Researcher: The target is a penicillin-binding C-terminal domain-containing protein. Its site is a patch of strands and loops mixing aromatic, aliphatic and charged side chains, and the binder is a 94-residue minibinder.

Target sequence: MLSVQEARGTAGIQPVKDEPPAKIHVDPPLADQLRGGRVVIPYYAENLRIVPVYGPAALEITPRVGHIHVTVDDAPWHWLDSSGEPVILNGFPPGPHKVLIQLVNAIHVPLDQAVVEFTVPAR

Starting binder: GLYYIYFSRDPEVTKERFSEGVEEIKESYSSEDTIYALIDLVSIFNRRYNLYYEEYEDEEDDEYGEFSSFRAMRIAREVLEEYGFDPDEVFISQ

This is the structural model for those sequences.
């Protein structure tokens, strides 16, 4: 985990006011992987750096930092992913599923989101 | 340490490795910093679990989507509760 101080290794850099809107771009699961039952969802964030830095002080970091929250099949909870790498999920039962990916800031406020729907094949 | 959480085919070994991480964090951080560290540990654990996942032969034996999408989270929730943390505070308050 990076501390706010480690992320602020660029201390002295003035915050950039009026950063462009943060956007999440999510691709369909990779077809070859899905055929084998592995769900690999590529994504990228526009105008937000995906890093493991959290808390109110991190809101002053520029360019803006944050991460994603991942919810599967409307579960009543989610987890975060700060890796910046594709979401990888395994072991879905056959049939239709969906994954909600929310792009959030360092205090977990949603800025954008996308839902990916797919069908896991029977073996 | 946290870098040494390895995927295992044995769910009990996987649970033990995550538990070691939670215990290390609980012993190393103040209560407020503990929550942030646990959030990061859960993220790391879930990702590693899914990267090194081996498919179960009986896919019909499903509990909360246990085969992958929920198994790591179920393990994490159980361990957090065992150590006296509220999993909803760690997962939802992220």
């Amino acid at each position: 985990m990076l501390s706010v101080q480690e992320a602020r290794g660029t201390a002295g850099i003035q915050p950039v006011k009026d950063e462009p809107p943060a956007k999440i771009h999510v691709d369909p699961p990779l077809a070859d992987q899905l055929r084998g039952g592995r769900v690999v969802i590529p994504y990228y964030a526009e105008n937000l750096r995906i890093v493991p830095v959290y808390g109110p002080a991190a809101l002053e970091i520029t360019p803006r930092v944050g991460h994603i929250h991942v919810t599967v099949d409307d579960a009543p909870w989610h987890w975060l992913d700060s890796s910046g790498e594709p979401v990888i999920l395994n072991g879905f039962p056959p049939g239709p599923h969906k994954v909600l990916i929310q792009l959030v800031n360092a205090i977990h406020v949603p800025l954008d989101q996308a839902v990916v729907e797919f069908t896991v094949p029977a073996r | 340490g946290l870098y040494y959480i390895y995927f295992s085919r044995d769910p009990e070994v996987t649970k033990e490795r995550f538990s070691e991480g939670v215990e290390e964090i609980k012993e190393s951080y103040s209560s407020e910093d503990t929550i942030y560290a646990l959030i990061d540990l859960v993220s790391i654990f879930n990702r590693r679990y899914n990267l090194y996942y081996e498919e179960y032969e009986d896919e019909e034996d499903d509990e909360y989507g246990e085969f992958s999408s929920f198994r790591a989270m179920r393990i994490a929730r159980e361990v957090l509760e065992e150590y006296g943390f509220d999993p909803d505070e760690v997962f939802i308050s992220q």

Modeller: The structures and binding outcomes are all computational estimates, and none has been measured. Each step mutates the current lead, initially the starting binder.

Researcher: The first step is R47->H in the binder's second helix. The arginine forms salt bridges with target D81 and E85 and a hydrogen bond to the backbone of P86. What happens?

Modeller: Predicted binding is reduced, and no reliable placement of the binder emerges. Histidine is shorter and mostly neutral, so it probably serves this acidic patch poorly. R47 stays.

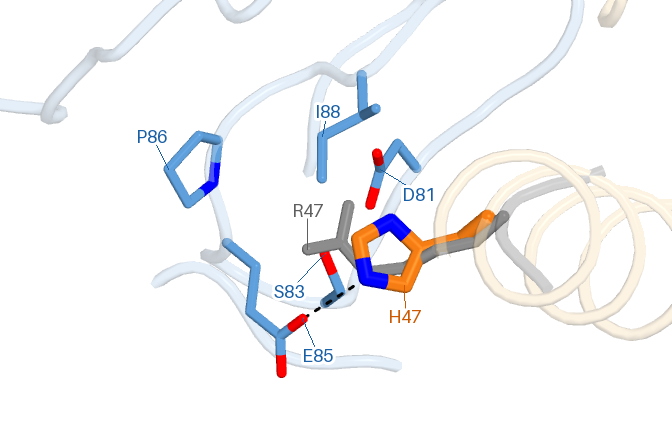
R47->H near target D81, E85 and P86, with the old side chain gray, the new one orange and target residues blue. Throughout, dashed lines are the polar contacts of just the one model drawn; the text counts only contacts that most of the models share.

Researcher: What about F91->H in the fourth helix, where the backbone hydrogen-bonds to target H78?

Modeller: Predicted binding is improved, and this becomes the current lead. The histidine rests against target H108 and hydrogen-bonds to it, while binder S43 and N50 gain hydrogen bonds elsewhere. A ring with polar atoms seems to suit this neighbour.

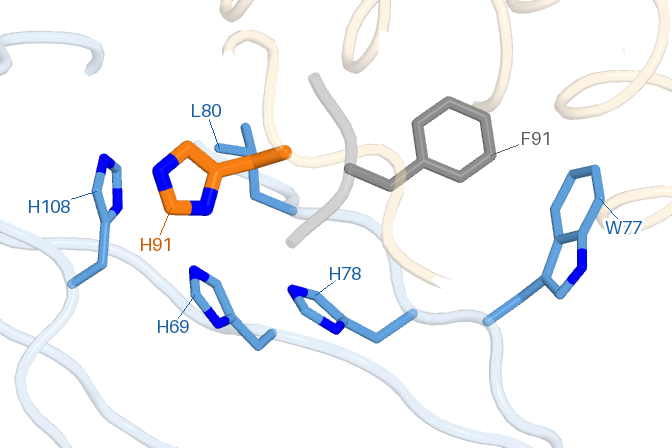
F91->H beside target H78 and H108.

Researcher: Binder I39, in the second helix, lies against target Y54 and L80. How does I39->M fare?

Modeller: It improves predicted binding and is carried forward, despite some lost contacts elsewhere. Methionine keeps both partners and also reaches target H108, plausibly because its hydrophobic chain is longer and more flexible.

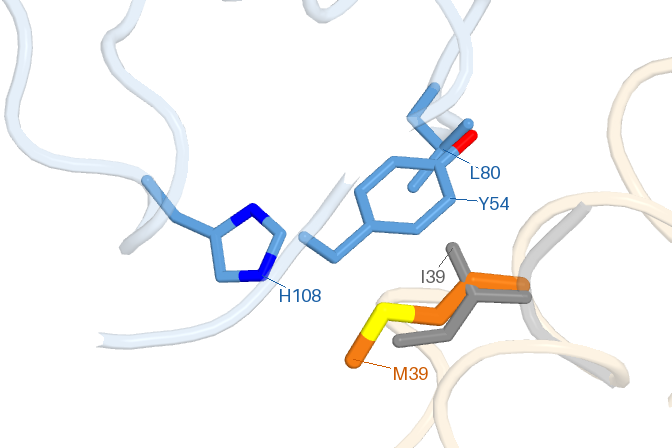
I39->M with target Y54, L80 and H108.

Researcher: Next is I92->N, at a loop residue that only grazes target H78.

Modeller: Predicted binding is reduced, so I92 stays. Asparagine hydrogen-bonds to target H108 and, through its backbone, to H78. However, binder H91 loses its packing with target H108, and binder M39 with target Y54. In this setting, those losses may outweigh the new bonds.

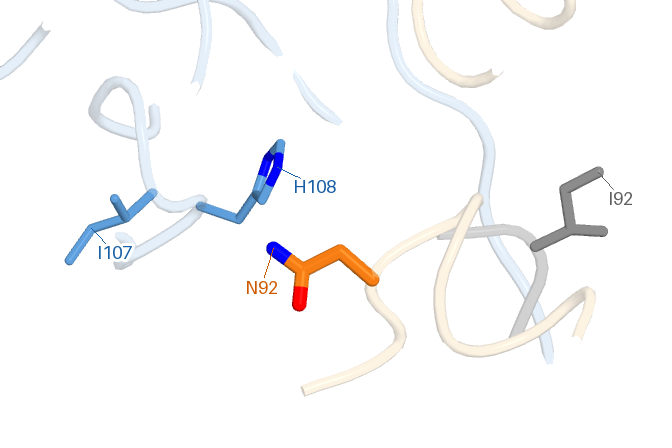
I92->N near target I107 and H108, with the old binder laid onto the new pose.

Researcher: And E54->N, at a loop position with no lasting target contact?

Modeller: That reduces predicted binding and is dropped. Asparagine finds no steady partner either. The binder even gains contacts elsewhere, so the contacts don't explain this result.

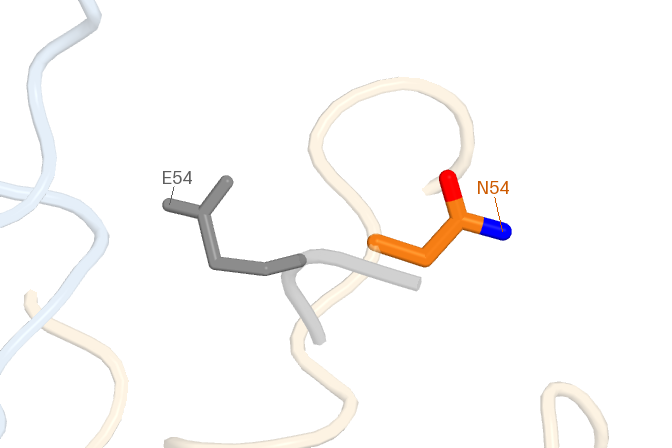
E54->N, with no target residue close enough to draw.

Researcher: In the current lead, R47 pairs with target E85 and bonds to the P86 backbone. What does R47->E do?

Modeller: Predicted binding is greatly reduced, and arginine remains. Glutamate only brushes target S83 and E85, and the binder loses contacts with target M1. A negative charge is probably repelled by this acidic patch.

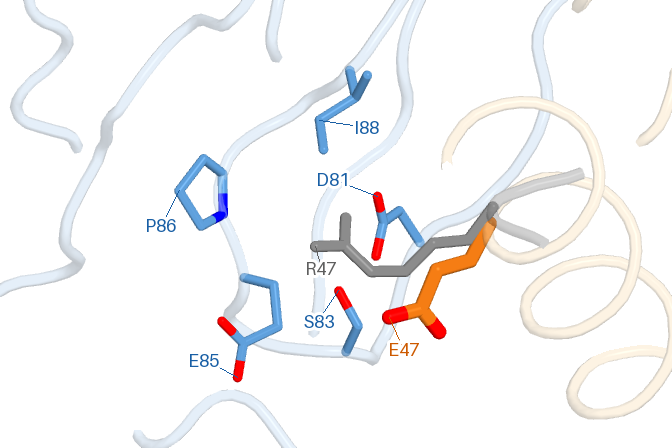
R47->E near target D81, S83 and E85.

Researcher: Now two loop mutations together, F67->I/S93->N. The phenylalanine sits against target V72, W79, G91 and F92, while the serine skims target P76, W77 and H78.

Modeller: The pair improves predicted binding, and both join the current lead. Isoleucine keeps target V72 and F92, asparagine leans on target W77, and binder N50 gains a hydrogen bond to target N90. A smaller hydrophobic residue seems sufficient at 67, but neither mutation can be credited alone.

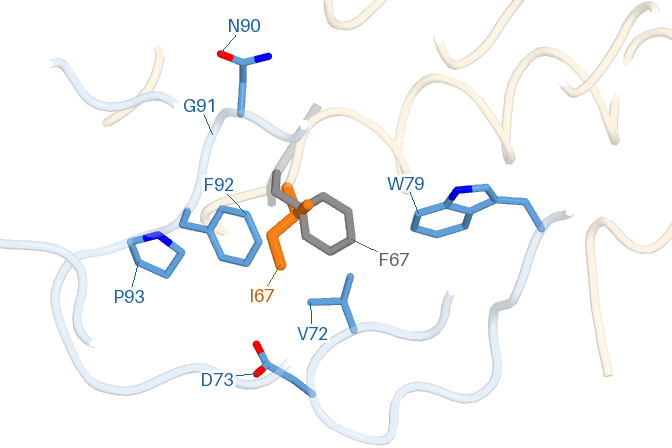
F67->I among target V72, W79, G91 and F92.

Researcher: L51->P changes a second-helix residue that has only glancing contact with target R38 and I88. The result?

Modeller: Predicted binding is sharply reduced, with no dependable bound arrangement, so leucine stays. Proline lacks the backbone hydrogen that a helix uses, and it may distort the turn carrying binder N50.

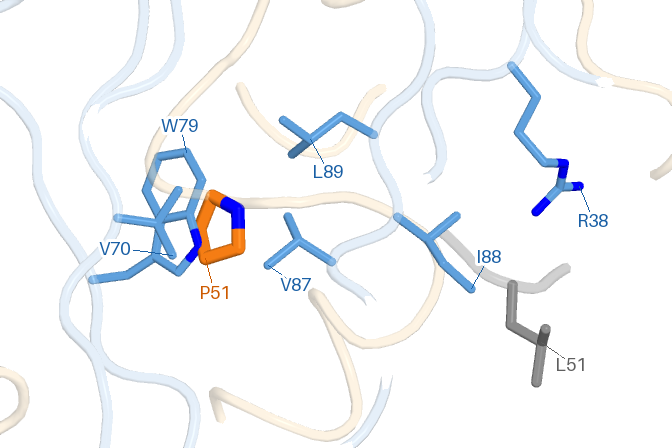
L51->P near target R38 and I88, with the variant laid onto the earlier design's pose.

Researcher: What of I67->Y/S68->Q? The isoleucine touches target V72 and F92. The serine, in the third helix, sits against target N90 and hydrogen-bonds to its backbone through both side chain and backbone.

Modeller: Together they reduce predicted binding, and neither is kept. Tyrosine bonds to target D73 and contacts F92, P93 and H97, but glutamine hardly meets target N90, and binder N50 loses bonds to target R38 and N90. The weakened network is a likely cause, though the mutations' effects can't be separated.

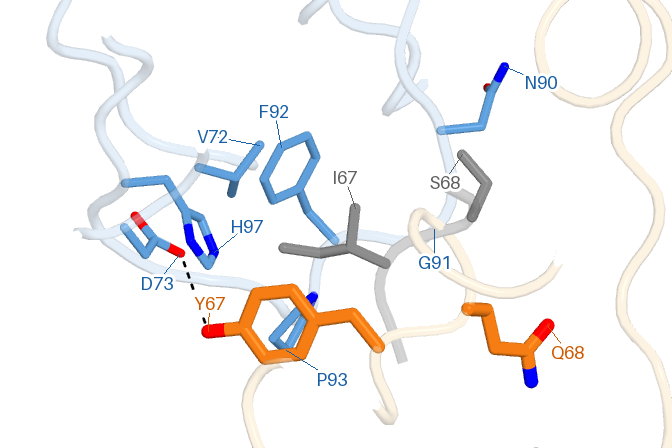
I67->Y/S68->Q with target D73, N90, F92 and H97.

Researcher: Binder N50, in the second helix, hydrogen-bonds to target R38, I88 and N90, and also nestles against I88. How about N50->S?

Modeller: Predicted binding is reduced by a wide margin, so N50 stays. Serine retains only a bond from its backbone to target N90. It is probably too short to stand in for an amide that bridges the backbones of target I88 and N90.

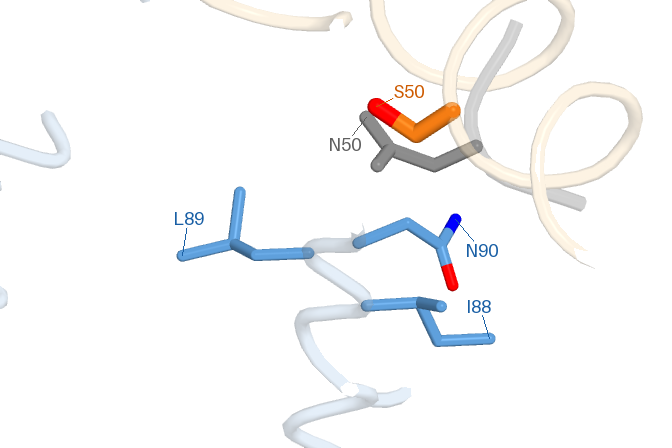
N50->S beside target I88, L89 and N90.

Researcher: I92->N comes up again, now on a lead where the isoleucine rests on target W77.

Modeller: This time predicted binding is improved, and the mutation is kept. Asparagine touches target H108, and its backbone bonds to H78. Around target W79, binder V42 and F45 gain packing and S69 trades packing for a backbone hydrogen bond, although F70 loses contact. The lead has acquired I67 and N93 since the earlier attempt, so the effect apparently depends on its surroundings.

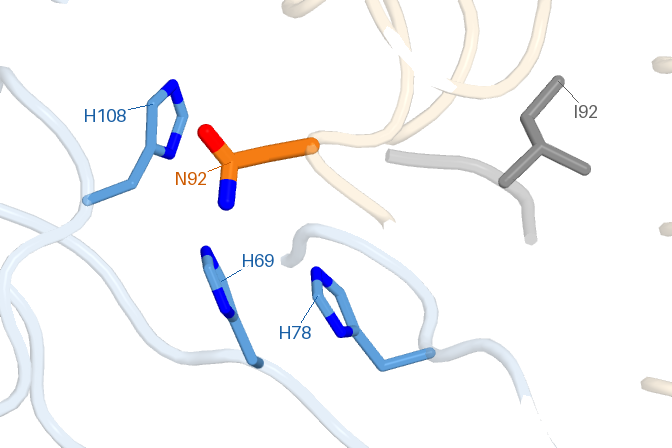
I92->N near target H78 and H108, with the old binder laid onto the new pose.

Researcher: Binder A72, in the third helix, sits against target W79. What follows from A72->Q?

Modeller: Predicted binding is greatly reduced, and alanine stays. Glutamine makes no stable contact, and binder V42 and F45 come away from target W79. There is probably room for little more than a methyl group beside that ring.

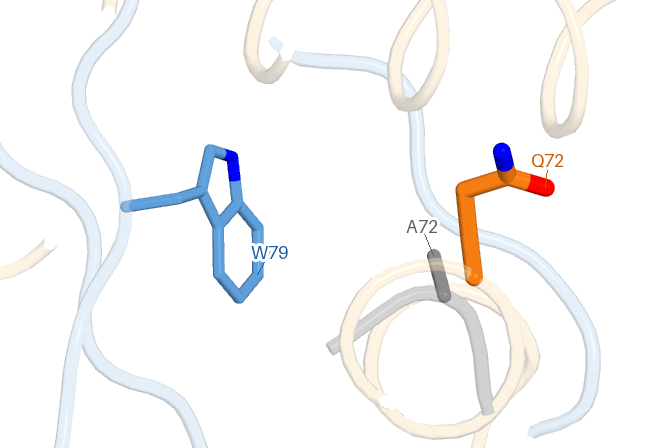
A72->Q beside target W79.

Researcher: Then R47->K, replacing the arginine that engages target E85 and P86?

Modeller: Predicted binding is essentially unchanged, so the current lead stands. Lysine keeps the bond to the target P86 backbone and forms a salt bridge with D81 instead of E85. A long, positive side chain seems to be what matters.

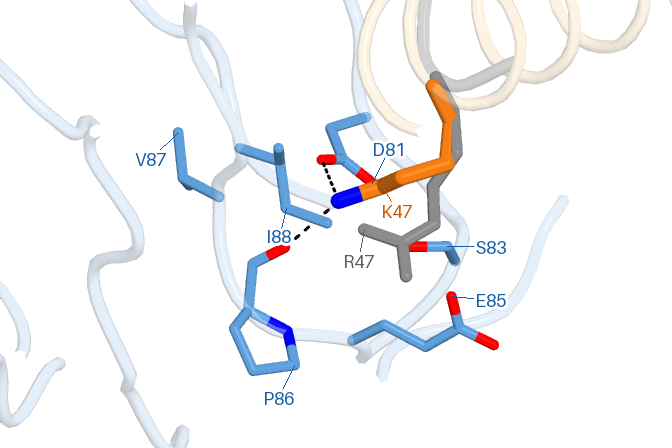
R47->K with target D81, E85 and P86.

Researcher: And R47->I, starting from those same arginine contacts?

Modeller: It strongly reduces predicted binding and is discarded. Isoleucine touches target D81 without a salt bridge, the binder shifts, and several contacts with target W79 disappear. This fits a need for positive charge here.

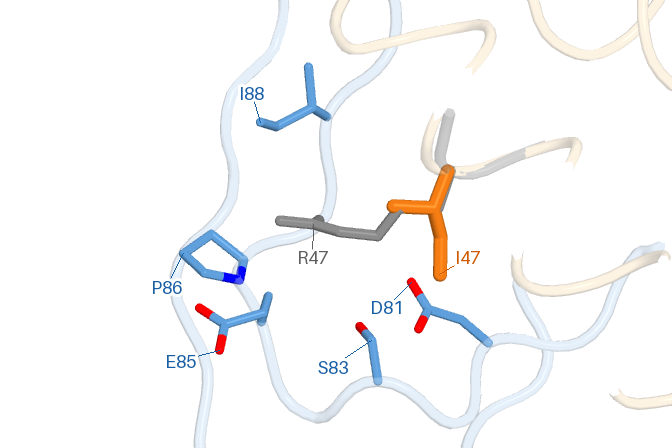
R47->I near target D81, E85 and P86.

Researcher: How does A72->K fare, in place of the alanine against target W79?

Modeller: Predicted binding is much reduced, and the binder has no convincing placement. Like glutamine, lysine is probably too long and polar for this spot. A72 is retained.

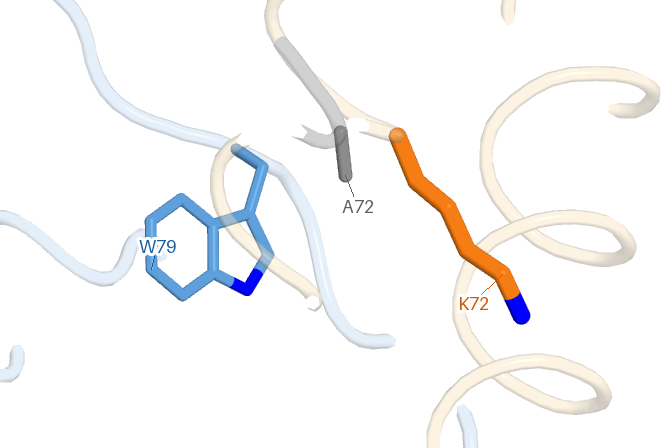
A72->K beside target W79.

Researcher: Next is S43->I/S68->W. Binder S43, in the second helix, touches target L80 and hydrogen-bonds to the L80 and S82 backbones. Binder S68 bonds to the backbone of target N90.

Modeller: Predicted binding is greatly reduced, so both serines stay. Isoleucine still touches target L80, and tryptophan keeps the packing and backbone pairing with target N90, but the bonds from both hydroxyls vanish. That loss may explain the result, though either mutation could dominate.

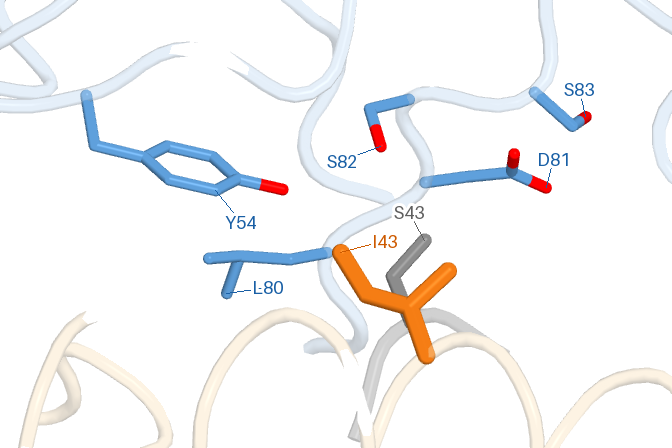
S43->I near target L80, D81 and S82.

Researcher: What about S43->D alone, at the serine bonded to target L80 and S82?

Modeller: This reduces predicted binding steeply, leaving no trustworthy pose, and is not kept. Aspartate cannot donate a hydrogen bond as serine does, and its charge may be unwelcome near target D81.

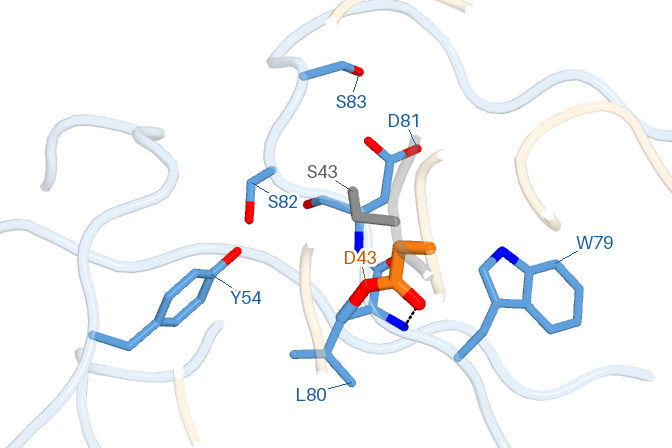
S43->D among target L80, D81 and S82.

Researcher: Binder D40, in the second helix, lightly brushes target P52 and Y54. What does D40->E change?

Modeller: Predicted binding is about unchanged, and D40 stays. The longer glutamate settles against target P52, but that contact appears to add little.

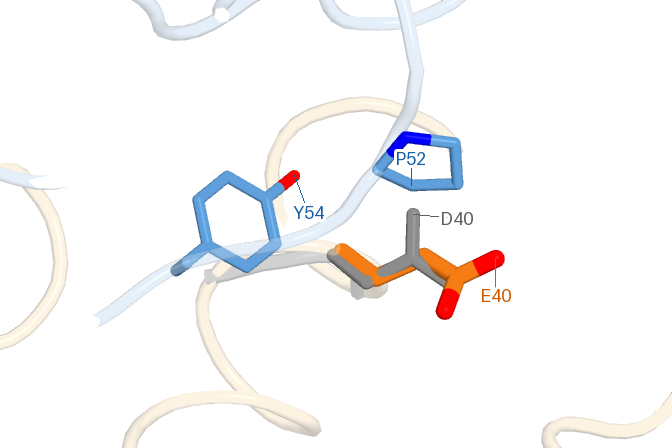
D40->E beside target P52 and Y54.

Researcher: Which design is best overall?

Modeller: The one carrying I39->M/F67->I/F91->H/I92->N/S93->N. Its predicted binding is greatly improved over the start, and its interface is modelled with confidence.

Final binder: GLYYIYFSRDPEVTKERFSEGVEEIKESYSSEDTIYALMDLVSIFNRRYNLYYEEYEDEEDDEYGEISSFRAMRIAREVLEEYGFDPDEVHNNQ

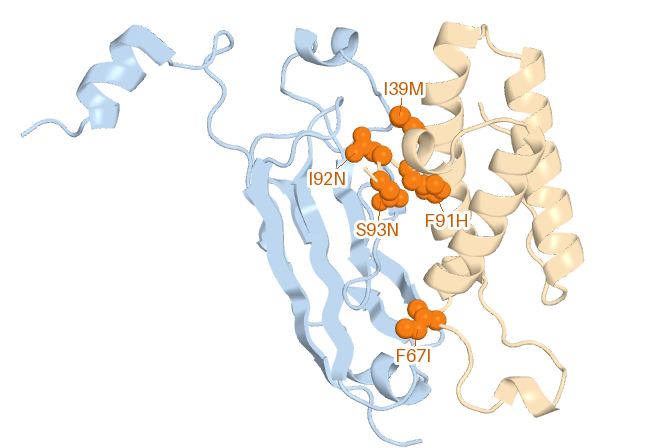
The final complex, with the target pale blue, the binder pale orange and side chains that differ from the start as orange spheres.

Researcher: What does this target want from a binder?

Modeller: The predictions favor close packing around target W79, supplied by binder V42, F45, N46, M73 and a small A72. Hydrophobic side chains flank it: a flexible methionine at binder 39 reaches target Y54, L80 and H108, and isoleucine at 67 meets target V72 and F92.

They also favor well-placed polar groups. Binder S43, N50 and S68 hydrogen-bond to the target's backbone, while arginine or lysine at 47 matches target D81 and E85. Binder H91, N92 and N93 gather around target H78, though N92 helps only with I67 and N93 already present.

The predictions argue against removing the positive charge at binder 47, long polar residues at 72, proline at 51, shortening N50, aspartate at 43, or replacing both S43 and S68 with bulky hydrophobic residues.